# Side-chain changes in a minibinder against an Arthrobacter core-binding domain protein

The starting design was a helical minibinder of 63 residues, modelled with its second and third helices against a core-binding (CB) domain-containing protein from Arthrobacter. The target sequence may represent a single domain of that protein.

Target sequence: MTQIPVDQILTRYFSASAAGRHPATVERYRRVFDHLRLFLDREGHSTVSSDTAALLVLERQFEPEGAFERILGAEELVFALPRFLSAAWLLPDFHDRLAQISLVSRLVQWLCSRELVDSRWHRHAVMQTRAAAEKARRRATT

Starting design: MTEREERRAAYRRKFEGMTNEEMIAMLEELIPTSNWEEDPEIAADLRMQIRVVLDIVKENMRQ

Backbone model:
Amino acid sequence: MTQIPVDQILTRYFSASAAGRHPATVERYRRVFDHLRLFLDREGHSTVSSDTAALLVLERQFEPEGAFERILGAEELVFALPRFLSAAWLLPDFHDRLAQISLVSRLVQWLCSRELVDSRWHRHAVMQTRAAAEKARRRATT
Amino acid sequence: MTEREERRAAYRRKFEGMTNEEMIAMLEELIPTSNWEEDPEIAADLRMQIRVVLDIVKENMRQ
Repeated sequence: MTQIPVDQILTRYFSASAAGRHPATVERYRRVFDHLRLFLDREGHSTVSSDTAALLVLERQFEPEGAFERILGAEELVFALPRFLSAAWLLPDFHDRLAQISLVSRLVQWLCSRELVDSRWHRHAVMQTRAAAEKARRRATT
Repeated sequence: MTEREERRAAYRRKFEGMTNEEMIAMLEELIPTSNWEEDPEIAADLRMQIRVVLDIVKENMRQ
């Protein structure tokens, strides 16, 4: 019980992010979080070690959906985030895409504030996510 | 405490002494076996074993 699974992390972060927001904003956030869970399910294995990827394969054979978020934690999540902000995964709706970028940027800060990610290890991943978010914002404004 | 909870705990004690390599090899056999098993009680027991083993392997990899 030393690590909180990504599923619980995303549930807690969604609740914190959606609290007190207008229903339309909450629905936009829900679309973003669903998209993130889909991304982790489809691409998360490419962001982890070969041993972890093998475990994900076995978990998916057992329960096909949600393997990454069931067995992995905050450190693996943070390593995946830059790829979630790549052009292939940016949402097509302009406002959804802006929310996607904002929610991901704030997610890394939120994880650090909860001490769910080791500060020494996550500095590089935070910088990579920030760079990916900046690149994604430039695409959104063109 | 239920009989299901007691069996799950017994499986956990059984598997905790195995190496991750041994447990992964076991999973590669148990998962397809559980998918092909036609007796629902046997299939459910296999799925319980698989979940316990997967949880242990995951916990060991985090160390």

On the binder's second helix, Ile24 and Leu27 rested against target Leu58, while Ile31 met target Gln61 and Phe62. From the third helix, Arg47, Ile50, Arg51 and Leu54 gathered around that same phenylalanine, and Arg51 formed salt bridges with target Glu59 and Glu63. Farther along, binder Val57, Lys58 and Met61 covered target Leu55, and binder Arg62 hydrogen-bonded to target Gln3.

All structures and binding outcomes described here came from computation, not from laboratory measurement. Each candidate added a mutation to the current lead, the best design up to that point, and was compared with it.

## Val57 to Lys

Binder Val57, which lay against target Leu55, was replaced with lysine. The candidate was predicted to bind worse than the starting design and was set aside. It had no reliable bound pose, but a charged side chain was plausibly a poor neighbour for the nonpolar leucine.

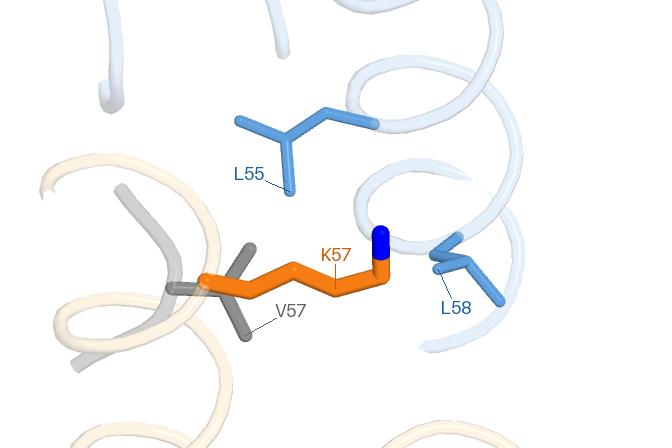
Binder Val57 to Lys near target Leu55 and Leu58, with the old side chain in gray, the new one in orange and target residues in blue. Only one of the repeated predictions is pictured each time, with dashes for its possible hydrogen bonds; some don't hold up in repeat predictions, and the text doesn't count them.

## Lys58 to Arg

Lys58, on the binder's third helix, touched target Leu55 and Ile71 and was changed to arginine. Predicted binding improved, and this candidate became the current lead. Arginine kept the same partners, so the contacts alone did not explain the gain. Its broad guanidinium group may have fitted the site better while preserving the positive charge.

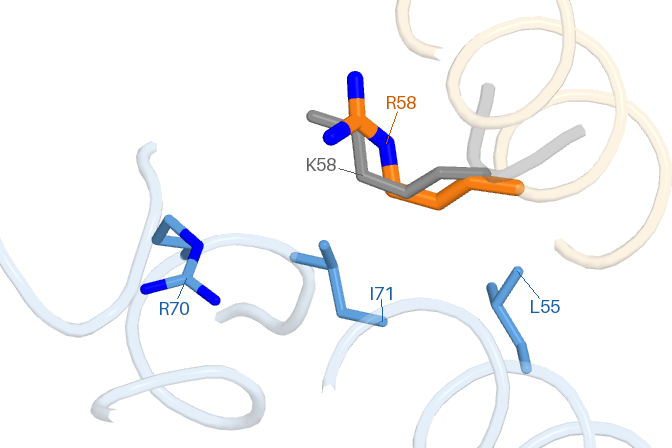
Binder Lys58 to Arg, with target Leu55, Arg70 and Ile71.

## Asn35 to Met

Methionine replaced Asn35, a residue of the binder's second helix that only grazed target Gln61. The candidate was predicted to bind about as well as the current lead and was not kept. Methionine made equally marginal contact, suggesting that the position lay too near the rim for this exchange to matter.

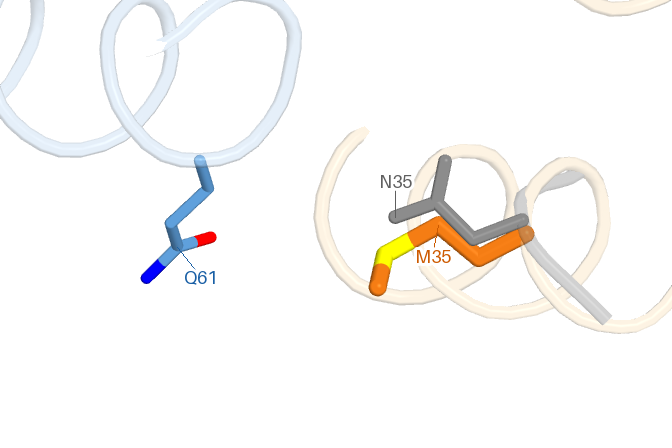
Binder Asn35 to Met beside target Gln61.

## Leu27 to Tyr

Binder Leu27, in contact with target Leu58, was mutated to tyrosine. The result was predicted to bind worse, so leucine stayed. Tyrosine touched target Leu58 and Gln61, hydrogen-bonding to Gln61 and to the Leu58 backbone, and binder Leu54 gained contact with Leu58. However, binder Ile24 and Ile31 both lost Leu58, and Ile31 also lost Gln61. The larger ring appeared to gain its hydrogen bonds at the expense of neighbouring packing.

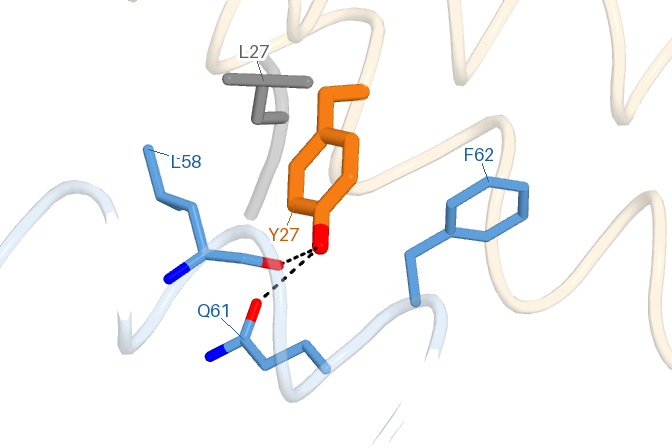
Binder Leu27 to Tyr, with target Leu58, Gln61 and Phe62.

## Arg58 to His

Histidine was tried in place of binder Arg58, which lay against target Leu55 and Ile71. Binding was predicted to be worse, and arginine was retained. No dependable complex emerged. Being shorter and mostly uncharged, histidine may have lacked the reach or charge shared by lysine and arginine.

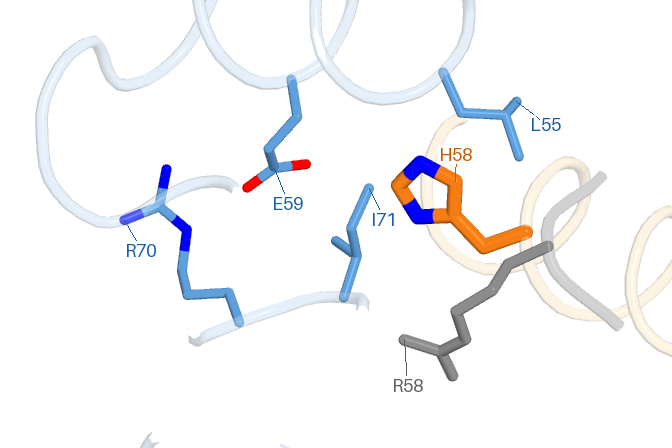
Binder Arg58 to His among target Leu55, Glu59, Arg70 and Ile71.

## Glu28 to Asp

Glu28, on the binder's second helix, just brushed target Leu58 and was shortened to aspartate. This candidate was predicted to bind worse and was dropped. Its placement was uncertain, and so faint an original contact explained little. Aspartate's lower helix propensity was one possible cause.

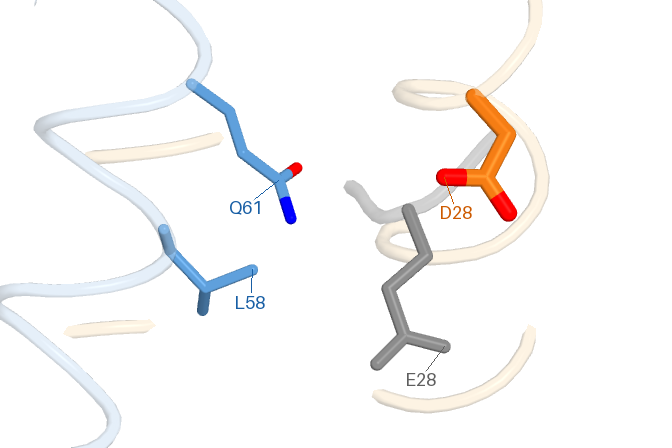
Binder Glu28 to Asp near target Leu58 and Gln61.

## Val57 to Ile

Binder Val57, next to target Leu55, was enlarged to isoleucine. The candidate was predicted to bind far worse, leaving the current lead unchanged. It could not be positioned with confidence. Since both lysine and the nonpolar isoleucine had fared poorly, the site may have had little room for anything larger than valine.

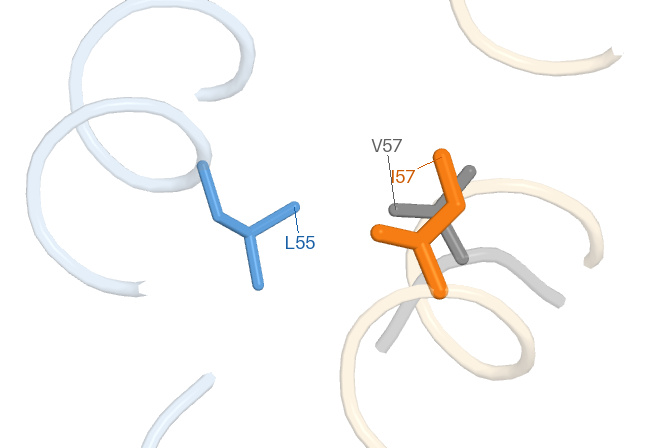
Binder Val57 to Ile beside target Leu55.

## Arg51 to Val

Valine replaced binder Arg51, which bridged to target Glu59 and Glu63, leaned on Phe62 and lay near the like-charged target Arg70. Predicted binding fell sharply, and the mutation was rejected. No trustworthy pose was found, but losing the salt bridges probably outweighed any relief from repulsion.

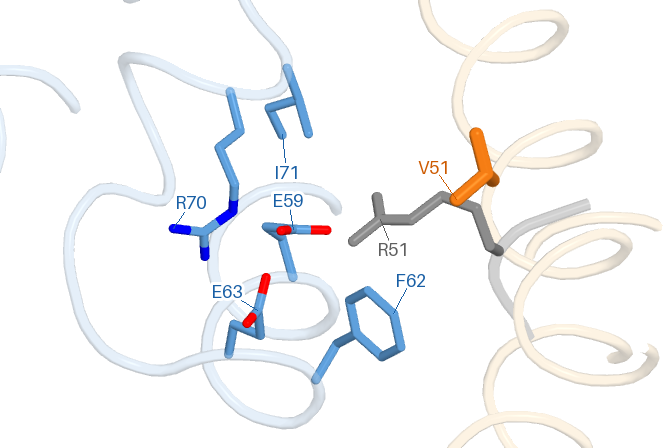
Binder Arg51 to Val, with target Glu59, Phe62, Glu63, Arg70 and Ile71.

## Ile24 to Pro

Ile24, which met target Leu58 from the binder's second helix, was changed to proline. This candidate was predicted to bind much worse and was discarded. Its bound arrangement remained unresolved. Proline lacks the amide hydrogen used in helical hydrogen bonding, so it may have distorted the helix as well as altering a nonpolar contact.

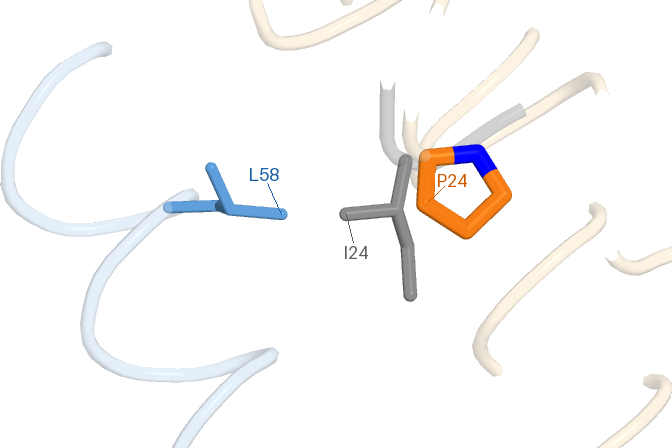
Binder Ile24 to Pro next to target Leu58.

## Arg58 to Tyr

Binder Arg58, the neighbour of target Leu55 and Ile71, was exchanged for tyrosine. The prediction was for worse binding, and arginine again stayed. Although the new contacts could not be established, the results for tyrosine and histidine together suggested that this site preferred a flexible, positively charged chain to a ring.

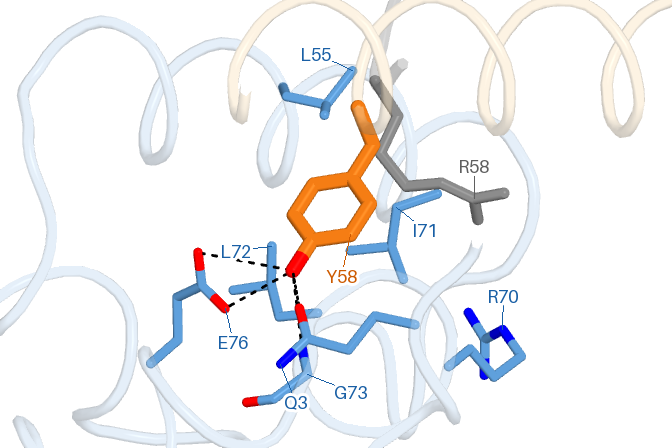
Binder Arg58 to Tyr, with target residues including Gln3, Leu55, Arg70, Ile71 and Glu76.

## Leu54 to His

Leu54, in the middle of the binder's third helix, touched target Phe62 and was mutated to histidine. The candidate was predicted to bind far worse and went no further. It yielded no reliable complex. A polar ring was probably costly to bury in this largely hydrophobic part of the interface.

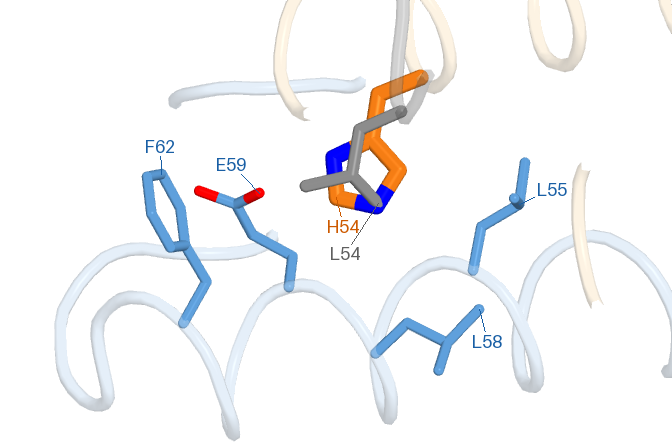
Binder Leu54 to His among target Leu55, Leu58, Glu59 and Phe62.

## Arg47 to Glu

In the current lead, binder Arg47 lay against target Phe62 and formed a salt bridge with Glu63. With glutamate in its place, the design was predicted to bind far worse, and the change was not adopted. The pose was uncertain, but reversing the charge would be expected to turn attraction to Glu63 into repulsion.

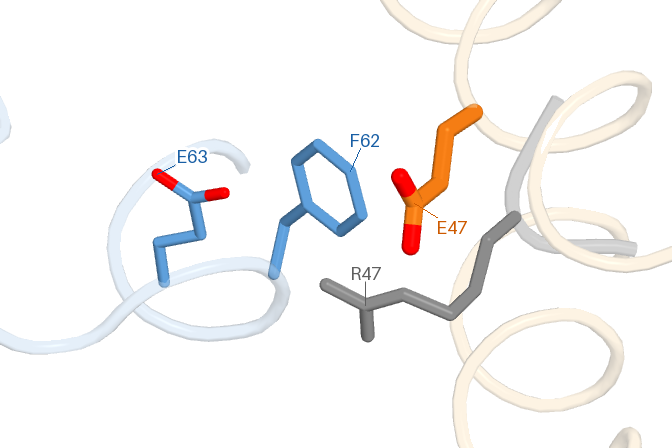
Binder Arg47 to Glu near target Phe62 and Glu63.

## Arg51 to Ile

Isoleucine was substituted for binder Arg51, the partner of target Glu59, Phe62 and Glu63. Much worse binding was predicted, and the current lead stood. No convincing pose was obtained. Extra nonpolar bulk relative to valine apparently could not replace arginine's reach and charge.

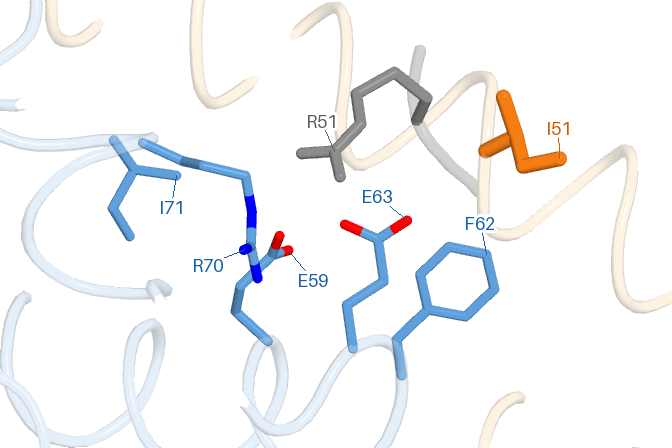
Binder Arg51 to Ile, with target Glu59, Phe62, Glu63, Arg70 and Ile71.

## Leu54 to Ile

Binder Leu54, which rested on target Phe62, was changed to its isomer isoleucine. The candidate was predicted to bind far better and became the current lead, now carrying both Arg58 and Ile54. The new side chain settled against target Leu55. Branching closer to the backbone may have improved the fit while keeping the hydrophobic character that histidine had lacked.

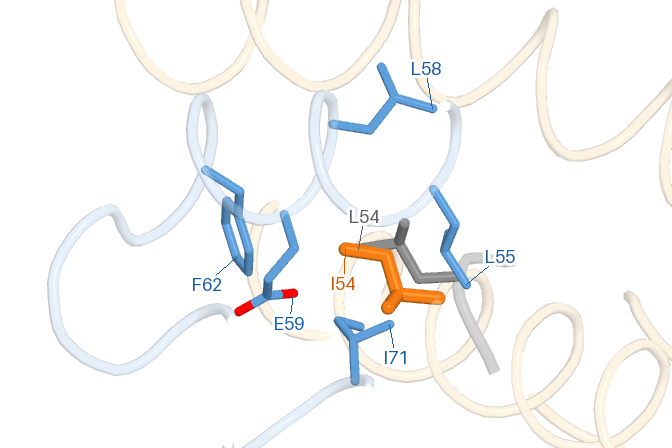
Binder Leu54 to Ile among target Leu55, Leu58, Glu59, Phe62 and Ile71.

## Ile31 to Leu

Binder Ile31, which touched target Leu58, Gln61 and Phe62, was changed to its isomer leucine. This version was predicted to bind far worse, so isoleucine was kept. Leucine reached the same residues, leaving the loss unexplained by the contacts. A finer difference in shape may have been responsible.

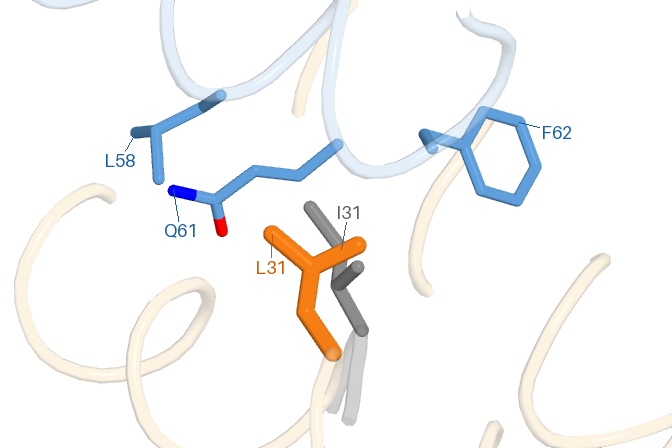
Binder Ile31 to Leu, with target Leu58, Gln61 and Phe62.

## Arg47 to Leu

Leucine took the place of binder Arg47, which contacted target Phe62 and paired with Glu63. Predicted binding was far worse, and the candidate was abandoned. It had no well-defined pose. Like glutamate, leucine could not form the salt bridge, which suggested that merely avoiding a negative charge here was insufficient.

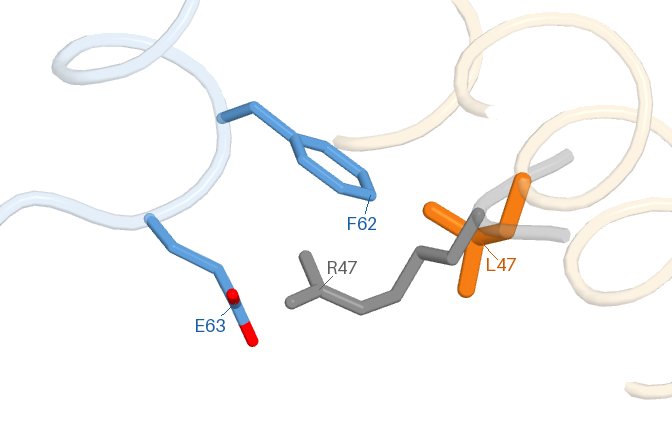
Binder Arg47 to Leu near target Phe62 and Glu63.

## Arg51 to Asp

Binder Arg51, paired with target Glu59 and Glu63 and close to Phe62 and Arg70, was mutated to aspartate. The candidate was predicted to bind much worse and was not carried forward. Its contacts could not be assigned reliably. A short acidic side chain probably faced repulsion from the glutamates that any attraction to Arg70 failed to offset.

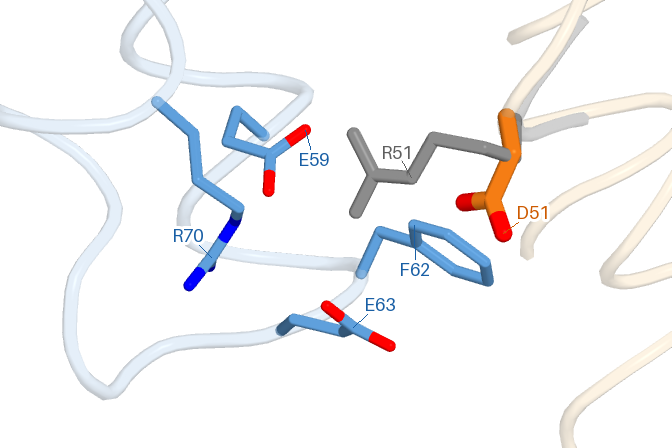
Binder Arg51 to Asp, laid onto the earlier design's pose, with target Glu59, Phe62, Glu63 and Arg70.

## Met61 to Leu

Met61, near the end of the binder's third helix, touched target Asp51 and Leu55 in the current lead and was replaced with leucine. This candidate was predicted to bind better and took over as the current lead. Leucine retained only the Asp51 contact, so added packing at this position did not account for the gain. A less flexible side chain that still favored a helix may have helped.

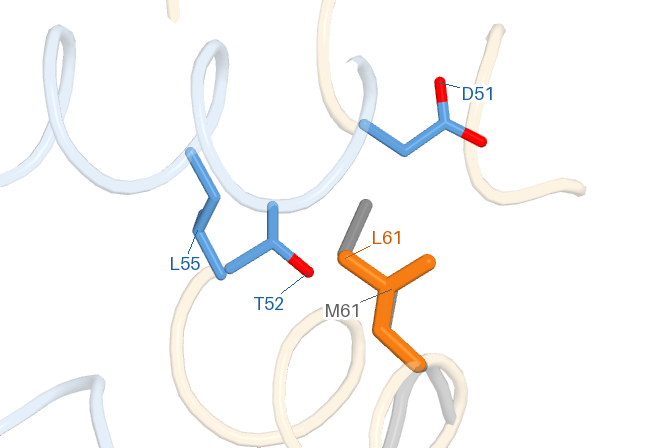
Binder Met61 to Leu, with target Asp51, Thr52 and Leu55.

## Lys58 to Arg, Leu54 to Ile and Met61 to Leu together

The best design overall combined these three mutations and was predicted to bind far better than the starting design.

Final design: MTEREERRAAYRRKFEGMTNEEMIAMLEELIPTSNWEEDPEIAADLRMQIRVVIDIVRENLRQ

Its interface was modelled with confidence. Binder Ile54 spanned target Leu55 and Phe62. Binder Arg58 lay against target Pro5 and Ile71 and hydrogen-bonded to the backbones of Gln3, Arg70 and Ile71, although those bonds had not appeared when the arginine was first introduced. Binder Arg62 kept its hydrogen bond to target Gln3, touched Leu72 and formed a salt bridge with Glu76.

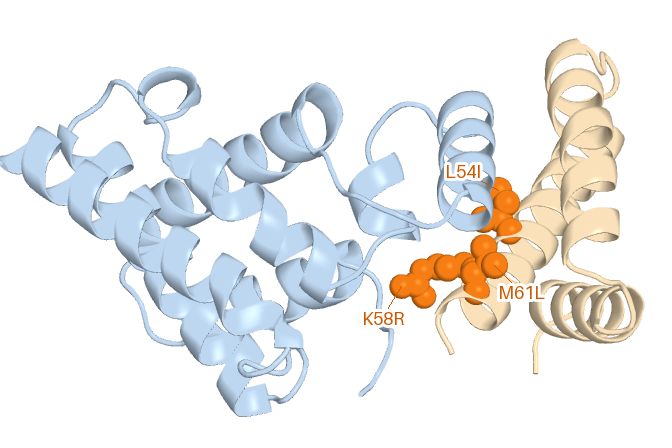
The whole final complex, with the target in pale blue, the binder in pale orange and the mutated side chains Ile54, Arg58 and Leu61 as orange spheres.

## What the target wanted from a binder

The predictions favored closely fitted aliphatic side chains over target Leu55, Leu58 and Phe62, supplied by binder Leu27, Ile31, Ile50, Ile54 and Val57. Shape appeared to matter alongside hydrophobicity: isoleucine was strongly preferred to leucine at positions 31 and 54, valine to isoleucine at 57, and, less markedly, leucine to methionine at 61, beside target Asp51.

Around this patch, the predictions favored long, positive side chains. Binder Arg47 and Arg51 complemented the acidic surface formed by target Glu59 and Glu63 and tolerated none of the replacements tried, while Arg58 reached the target backbone around Arg70 and Ile71. Binder position 35 was indifferent to the one change tested.

The changes to avoid in the binder, by these predictions, were acidic or aliphatic residues at 47 and 51, rings at 27, 54 and 58, larger side chains at 57, and the poorer helix formers proline at 24 and aspartate at 28.